Engineer: A phenylalanine on one of the target's helices lies against both the binder's opening loop and its second helix. The target is a nuclear transport factor 2 family protein from an unclassified Novosphingobium, possibly just one domain, and the binder is an 82-residue minibinder.

Target sequence: MATPTELVTHFVDLWEKDDGFTEAVNSYFTDNTVWENHGLLTTTGKEQALGFYHEFSKATGMTGMKIDMLAIAETGNKVLTHRIDRIIDANGTEVMTVPVMGIFEIDNGKIAAWRDYFDTLKNSPPSQ

Starting binder: SNAFVNYKVEENPEAEKASDQLKRKVGFYAFMALLRAAHEGKPIVLGLDLQDSKGQKAEVTITVTPDEENGLYIVRIYVKLQ

Computed backbone of the complex, before any changes:
Amino acid sequence: MATPTELVTHFVDLWEKDDGFTEAVNSYFTDNTVWENHGLLTTTGKEQALGFYHEFSKATGMTGMKIDMLAIAETGNKVLTHRIDRIIDANGTEVMTVPVMGIFEIDNGKIAAWRDYFDTLKNSPPSQ
Amino acid sequence: SNAFVNYKVEENPEAEKASDQLKRKVGFYAFMALLRAAHEGKPIVLGLDLQDSKGQKAEVTITVTPDEENGLYIVRIYVKLQ
Repeated sequence: MATPTELVTHFVDLWEKDDGFTEAVNSYFTDNTVWENHGLLTTTGKEQALGFYHEFSKATGMTGMKIDMLAIAETGNKVLTHRIDRIIDANGTEVMTVPVMGIFEIDNGKIAAWRDYFDTLKNSPPSQ
Repeated sequence: SNAFVNYKVEENPEAEKASDQLKRKVGFYAFMALLRAAHEGKPIVLGLDLQDSKGQKAEVTITVTPDEENGLYIVRIYVKLQ
């Protein structure tokens, strides 16, 4: 049986593949999974999560992501991550770089909750 | 309409002349501002100095205000290319 850390690592690794976020959600979410983008929006279940991802992709021009996993730690059924999420467009250009602190709660080999904390309005990213 | 927030976007003509990369950065910040405004139930004003990888620069102002009569948010984007 995969550890919570192994599950989360694979979940995040899928994001880098073509259509990989959809595969990740279909594989690891349930209809009750809570995905919180702190202070912005919280979704419940696969359908709402994929709907949000679609709208975010339309707004940003994102077609892919590259993820730097800077730190990962496990306590019981919880996994804490410190990541850099890089938004990639159709030309392979990094449009945005988002430092993120996230927590995942794992239950029966699925993600029960995923909460991301990041600052997009307080500190403008450097010019790139 | 989308599943999360009803909104409309108003842009000045210069916004259409921005590079694709600048437009995508603007789209990111506008979407975040929209979600924040809806979450807090308050208007948002965001001022940004943006640059693309080829050195095109823009001063950008994004405002998000509720239109309670019509049940939506108005996202106003003002771009000044430099």

Analyst: That residue is the target's Phe52. Every structure and outcome here is computed, with no measurement behind it. Each variant mutates the binder and is compared with the working design, the best so far.

Engineer: What do Phe4Tyr and Phe31Leu do together?

Analyst: The variant underperforms in silico by a wide margin and has no reliable placement. In the working design, loop residue Phe4 and helical Phe31 both touch the target's Phe52, and Phe31 also meets Phe56. Losing that ring contact may be costly, but the added hydroxyl could also matter.

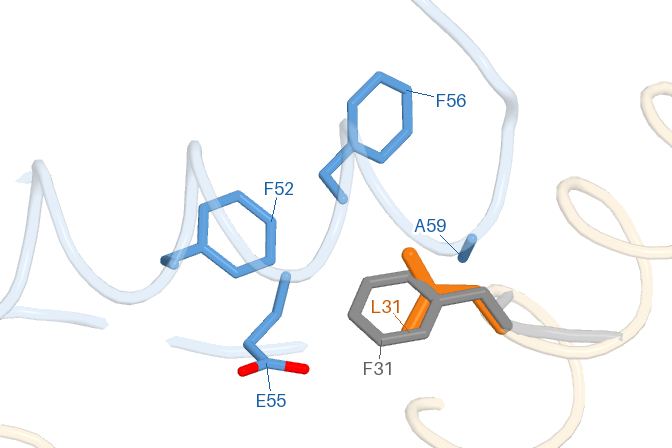
Phe31Leu overlaid on the earlier pose near target Phe52, Glu55, Phe56 and Ala59, with the old side chain gray, the new orange and target residues blue. Each close-up shows one of several predicted models, with close polar atoms joined by dashes; the description keeps to bonds found in a majority of the models.

Engineer: How about Tyr29Leu with Leu46Glu?

Analyst: The calculation strongly disfavors them. Helix position 29 trades the target's Met96 for Leu121 and Pro126, and the binder's Lys25 loses its hydrogen bond to the target's Val95 backbone. On the second strand, Glu46 puts a charge against the target's Leu121, plausibly a poor substitute for leucine.

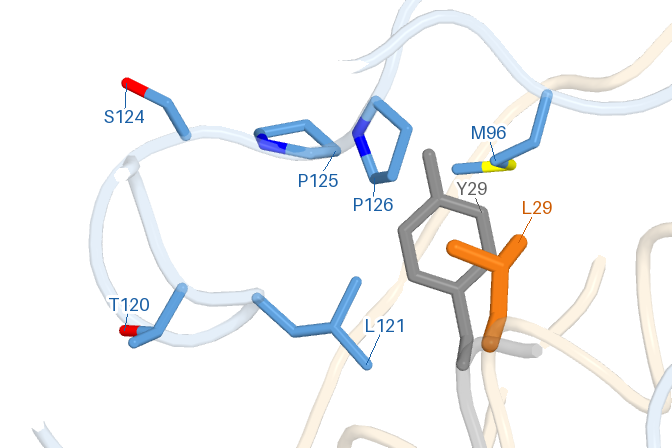
Tyr29Leu beside target Met96, Leu121 and Pro126.

Engineer: And Phe4Val with Lys25Arg?

Analyst: The predicted effect is sharply negative, and the binding arrangement is uncertain. Valine has less reach across the target's Leu41, Thr43 and Phe52, while arginine might disturb Lys25's fit against target Val95 and Met96. Neither effect is isolated.

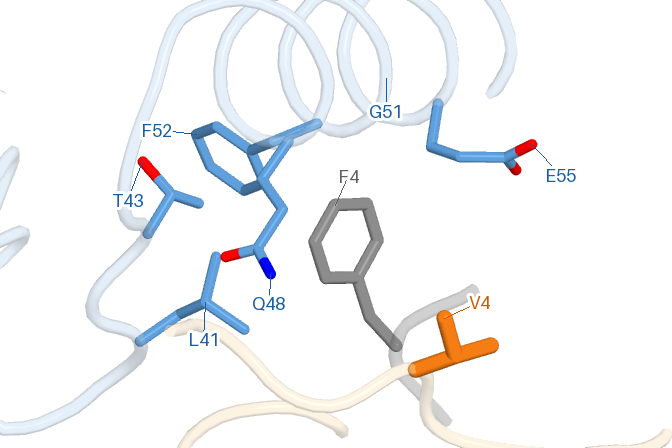
Phe4Val overlaid on the earlier pose near target Leu41, Thr43, Gln48 and Phe52.

Engineer: What happens with Phe4Glu and Arg36Asn?

Analyst: The prediction is about unchanged. The binder shifts, and Glu4 keeps no stable contact. In the helix, Asn36 exchanges a hydrogen bond to the target's Gly39 backbone for bonds to Thr120 and Lys122, and the binder's Glu40 pairs with that lysine. These gains may offset the lost ring.

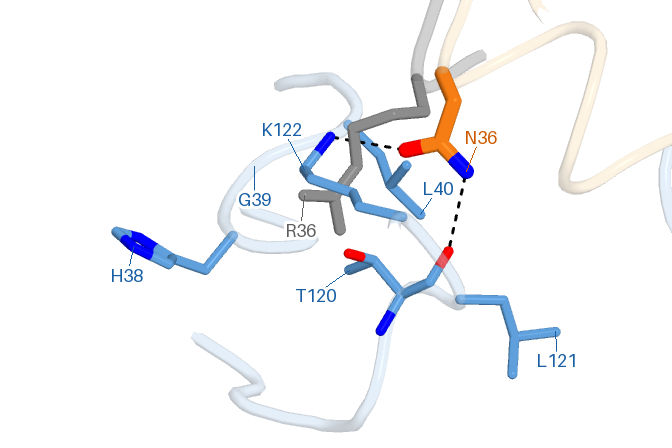
Arg36Asn near target Gly39, Leu40, Thr120 and Lys122.

Engineer: Tyr29Phe and Leu35Gln?

Analyst: They are predicted to impair binding severely, leaving no dependable pose. Helical Leu35 rests against the target's Leu40 and Phe52, greasy neighbors that probably suit a polar amide poorly. Tyr29, beside target Met96, loses its hydroxyl too, so the cause stays open.

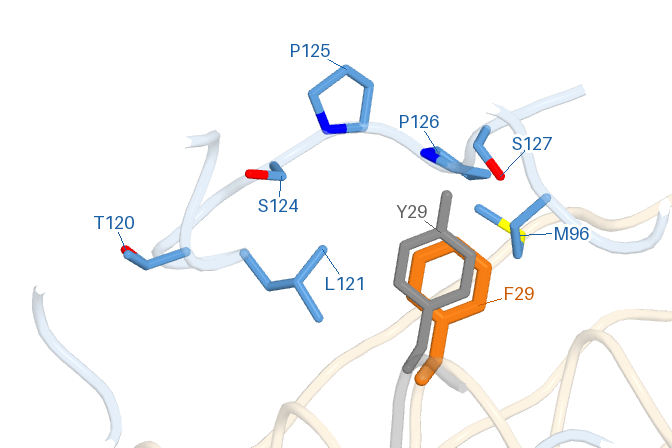
Tyr29Phe near target Met96, Leu121 and Pro126.

Engineer: What about Asn2Arg with Arg36Glu?

Analyst: The calculation is roughly indifferent. The binder moves, loop position 2 leaves the target's Glu55, and Glu36 hydrogen-bonds to the backbone of target Leu121 and Lys122 in place of Gly39. Position 36 seems able to use various polar side chains.

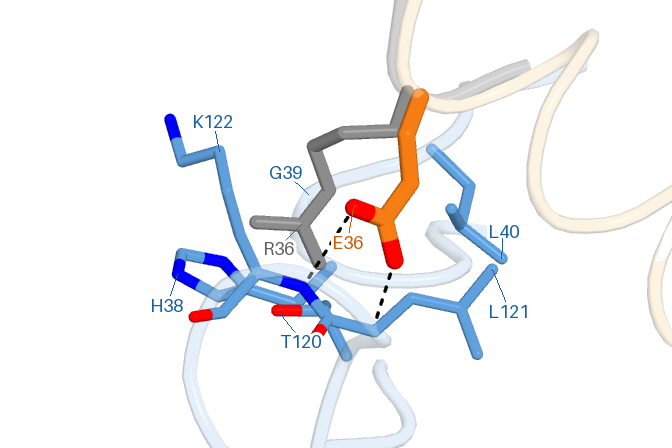
Arg36Glu near target Gly39, Leu121 and Lys122.

Engineer: How do Arg24Gln and Tyr29Ala fare?

Analyst: They underperform badly in silico, with no trustworthy complex. Helical Arg24 forms a salt bridge with the target's Asp89, which neutral glutamine cannot reproduce, and alanine lacks the ring that lies against target Met96. Either loss could be responsible.

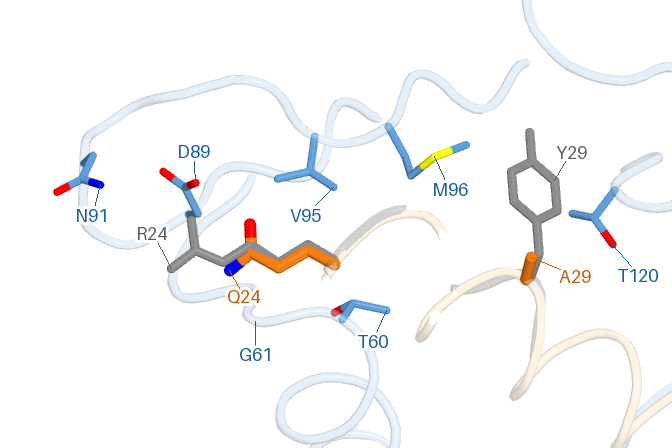
Arg24Gln and Tyr29Ala overlaid on the earlier pose near target Asp89, Val95 and Met96.

Engineer: And Glu40Asp with Gly47Pro?

Analyst: The calculation strongly favors this pair, which becomes the working design. Neither original residue holds a stable contact. Now helical Asp40 forms a salt bridge with the target's Lys122, and Pro47 grazes target Pro125 and Pro126. The binder shifts, with Arg36 bonding to the target backbone at Thr120 and Leu121, and Phe4 leaving target Thr43 and Gln48. The shorter acid may align better, or proline may stiffen the second strand.

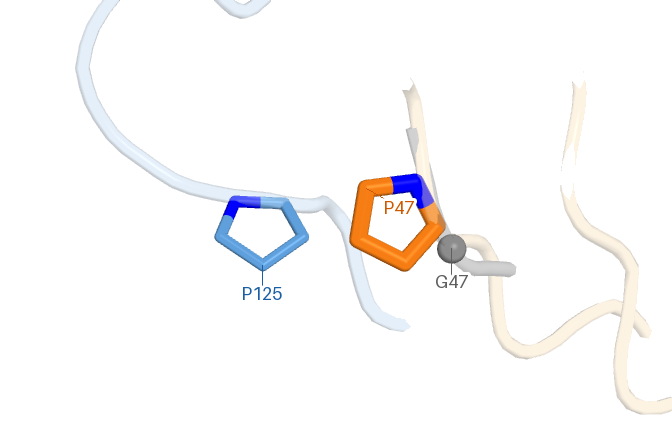
Gly47Pro beside target Pro125.

Engineer: What do Phe4Val and Ile44Leu do on that background?

Analyst: They outperform it in silico, and both are carried forward. Val4 gives up the target's Gly51 but keeps Phe52 and Glu55, while the binder's Ala3 reaches target Gln48. Strand position 44 has no lasting contact before or after. Phe4Val's earlier setback may therefore reflect Lys25Arg or the earlier pose.

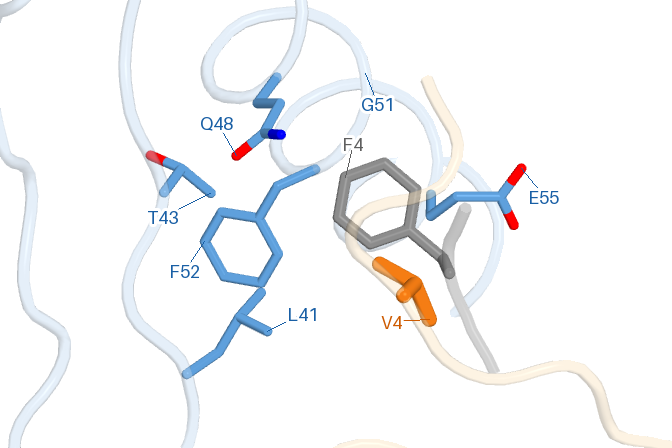
Phe4Val near target Gln48, Gly51, Phe52 and Glu55.

Engineer: Ala3Val with Asn6Lys?

Analyst: The predicted effect is negative. In the opening loop, Val3 extends beyond the target's Gln48 to Gly51 and Phe52, while position 6 stays unengaged. However, the binder's Val4 loses Phe52 and its Asp40 loses the salt bridge, perhaps outweighing that gain.

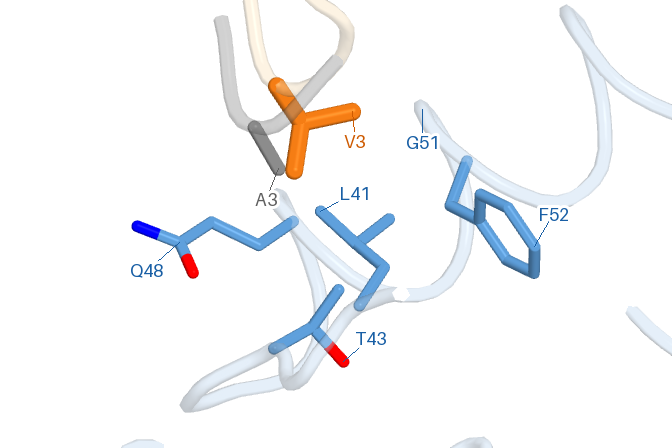
Ala3Val near target Gln48, Gly51 and Phe52.

Engineer: And Ala3Val with Val45Lys?

Analyst: This variant is disfavored by the calculation. Val3 again reaches the target's Phe52 as Val4 lets go. Position 45 has no stable target contact either way, though replacing a strand-friendly valine might unsettle the binder's fold.

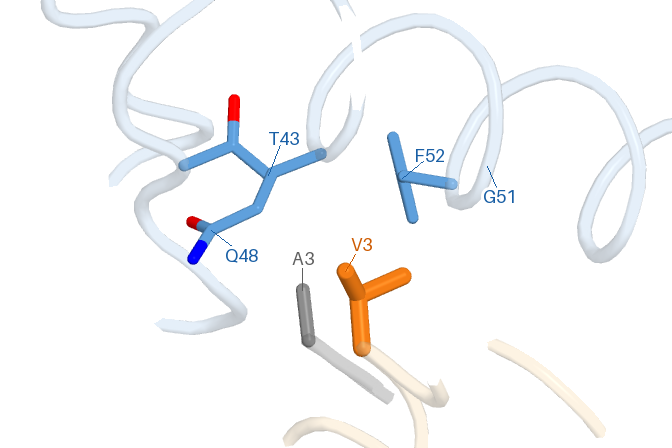
Ala3Val beside target Thr43, Gln48, Gly51 and Phe52.

Engineer: What if Ala3Val comes with Lys42Glu?

Analyst: Predicted binding stays about level. Val3 adds the target's Leu41, Thr43 and Phe52 without displacing Val4, and loop position 42 remains unengaged. Broader contact brings no evident benefit here.

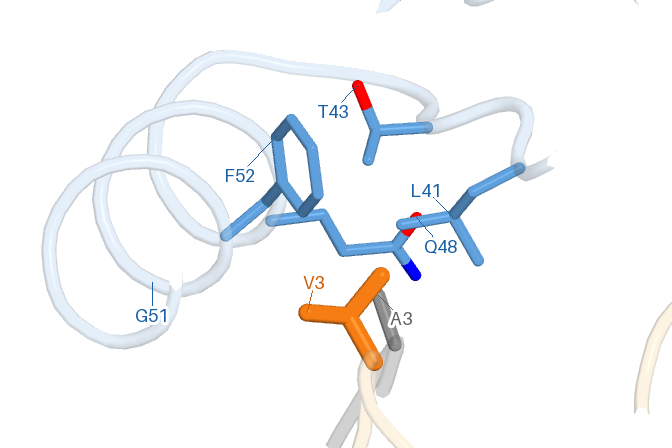
Ala3Val among target Leu41, Thr43, Gln48 and Phe52.

Engineer: Or Ala3Val with Val5Pro?

Analyst: The predicted effect is essentially neutral. Val3 adds the target's Leu41, and loop position 5 still has no steady partner. As the binder shifts, its Met32 swaps target Leu40 and Leu121 for Phe56, possibly an even trade. The working design keeps Ala3.

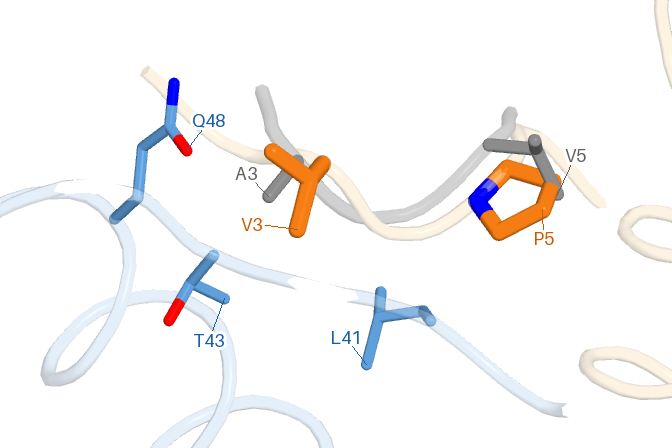
Ala3Val and Val5Pro near target Leu41, Thr43 and Gln48.

Engineer: How about Ala3Tyr with Tyr29Val?

Analyst: These are heavily disfavored by the calculation, which cannot place the binder reliably. Tyrosine may crowd alanine's spot by the target's Gln48, and valine is probably too short to span target Met96 and Leu121 as Tyr29 does.

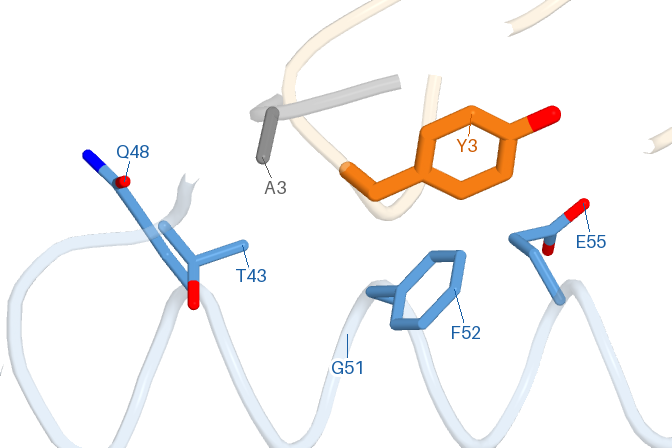
Ala3Tyr near target Gln48, Gly51 and Phe52.

Engineer: His39Thr and Leu46Trp?

Analyst: The predicted effect is strongly negative, with no settled pose. Helical His39 touches the target's Leu40 and hydrogen-bonds to its Gly39 backbone, which threonine may not reach. Tryptophan also adds considerable bulk where Leu46 meets target Leu121.

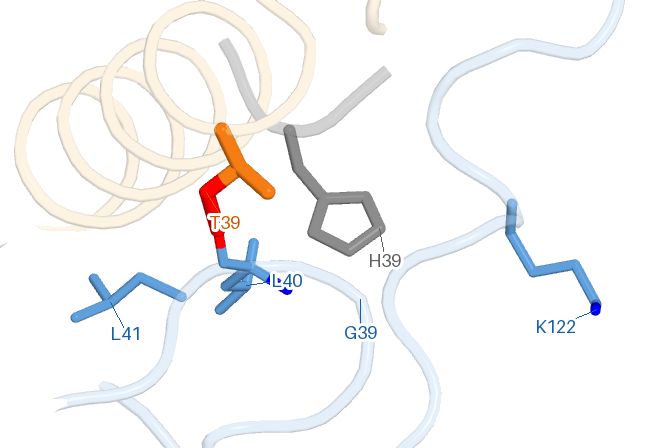
His39Thr near target Gly39, Leu40 and Lys122.

Engineer: What about Gly27Glu with Leu46Trp?

Analyst: This variant falls far behind in silico. Helix position 27 still only skims the target's Ala59 and Thr60, now also Gly61, and Trp46 retains target Leu121. But the binder's Phe28 loses target Val98, and its Met32 loses Leu40 and Leu121. Added bulk at either position may pry the helix away.

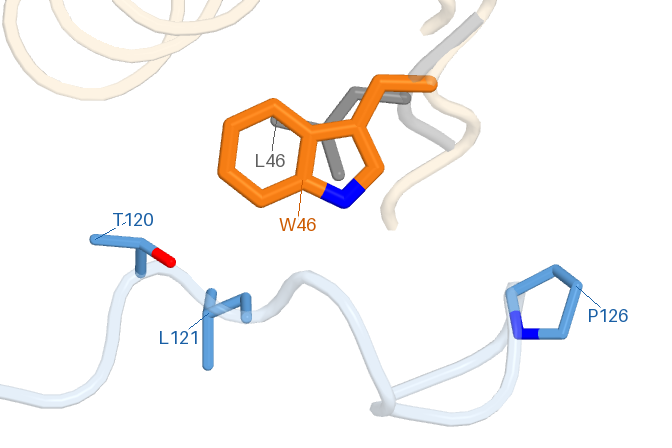
Leu46Trp near target Thr120, Leu121 and Pro126.

Engineer: And Gly27Ala with Pro47Val?

Analyst: They are predicted to impair binding. Ala27 brushes the target's Ala59 and Thr60 as glycine does, but the binder's Arg24 loses target Gly61. Val47 drops the light touch on target Pro125 and Pro126. Proline may be useful, or position 27 may have little room.

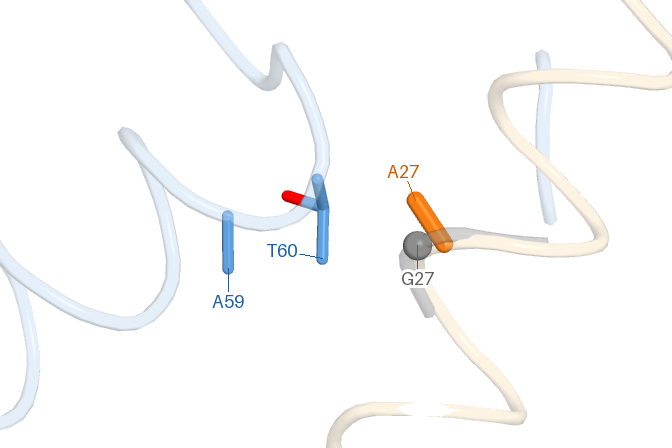
Gly27Ala beside target Ala59 and Thr60.

Engineer: What do Phe28Leu and Tyr29Ile do?

Analyst: The variant greatly underperforms in silico and lacks a credible pose. Phe28 sits among the target's Phe56, Thr60, Ile87, Met96 and Val98, with Tyr29 alongside on Met96 and Leu121. Smaller aliphatic side chains probably underfill this largely hydrophobic surface.

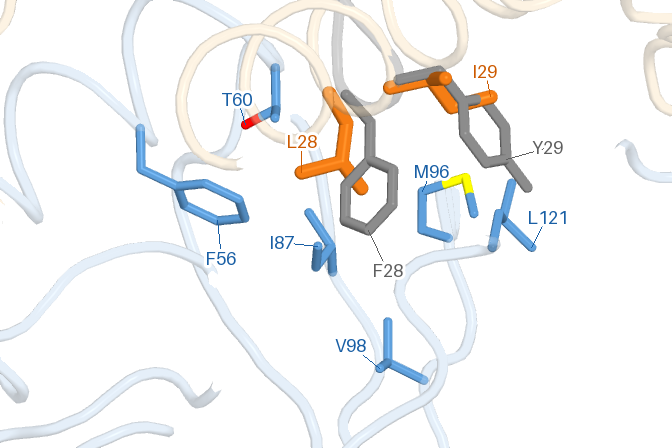
Phe28Leu and Tyr29Ile overlaid on the earlier pose near target Phe56, Ile87, Met96, Val98 and Leu121.

Engineer: Tyr29Glu with Leu48Ser?

Analyst: A large loss of binding is predicted. Glu29 only grazes the target's Met96 and Lys122, and strand position 48 trades target Pro126 for a faint touch on Lys122. The binder's Met32 also leaves target Leu40, Thr120 and Leu121. Polar replacements likely leave this greasy patch poorly covered.

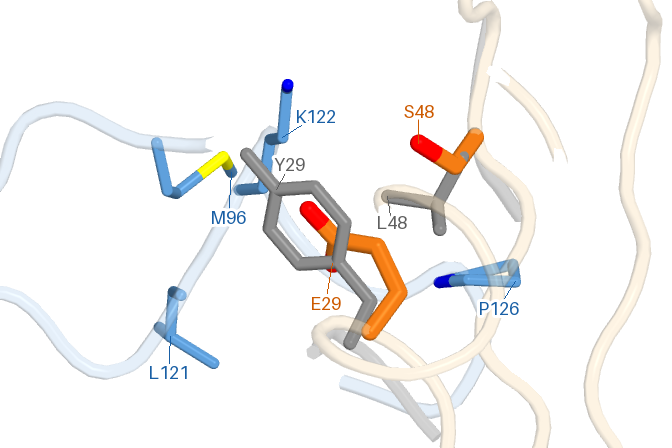
Tyr29Glu and Leu48Ser near target Met96, Leu121, Lys122 and Pro126.

Engineer: Which design comes out best?

Analyst: The one carrying Phe4Val, Glu40Asp, Ile44Leu and Gly47Pro. It far outperforms the start in silico, with a confidently predicted interface.

Final binder: SNAVVNYKVEENPEAEKASDQLKRKVGFYAFMALLRAAHDGKPLVLPLDLQDSKGQKAEVTITVTPDEENGLYIVRIYVKLQ

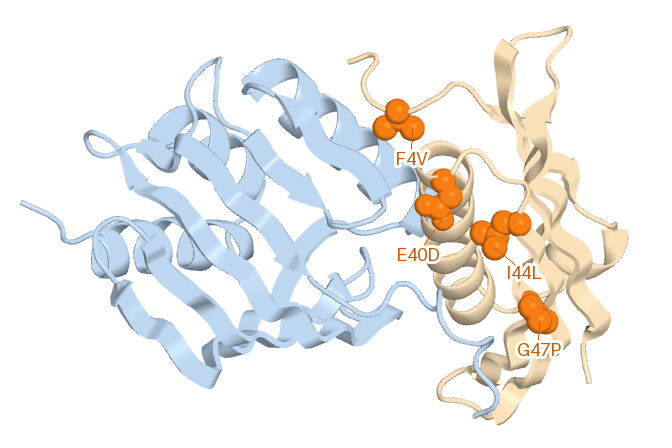
The final complex, with the target pale blue, the binder pale orange and side chains that differ from the start as orange spheres.

Engineer: So what does this target want from a binder?

Analyst: The predictions favor a hydrophobic helix face: binder Phe28 and Phe31 around the target's Phe56, Tyr29 across Met96 and Leu121, and Met32 and Leu35 against Leu40. The binder's strand adds Leu46 and Leu48 against target Leu121 and Pro126, with Pro47 nearby.

Around that core, they favor binder Arg24 and Asp40 pairing with target Asp89 and Lys122, and binder Lys25, Arg36 and His39 bonding to the target backbone. Position 36 appears adaptable, and the opening loop does well with small Ala3 and Val4.

They argue against polar residues at binder positions 35, 46 and 48, extra bulk at 27 or 46, and smaller side chains at 28 or 31. Every variant replacing Tyr29 is strongly disfavored. Because all mutations come in pairs, these preferences for individual positions remain inferences.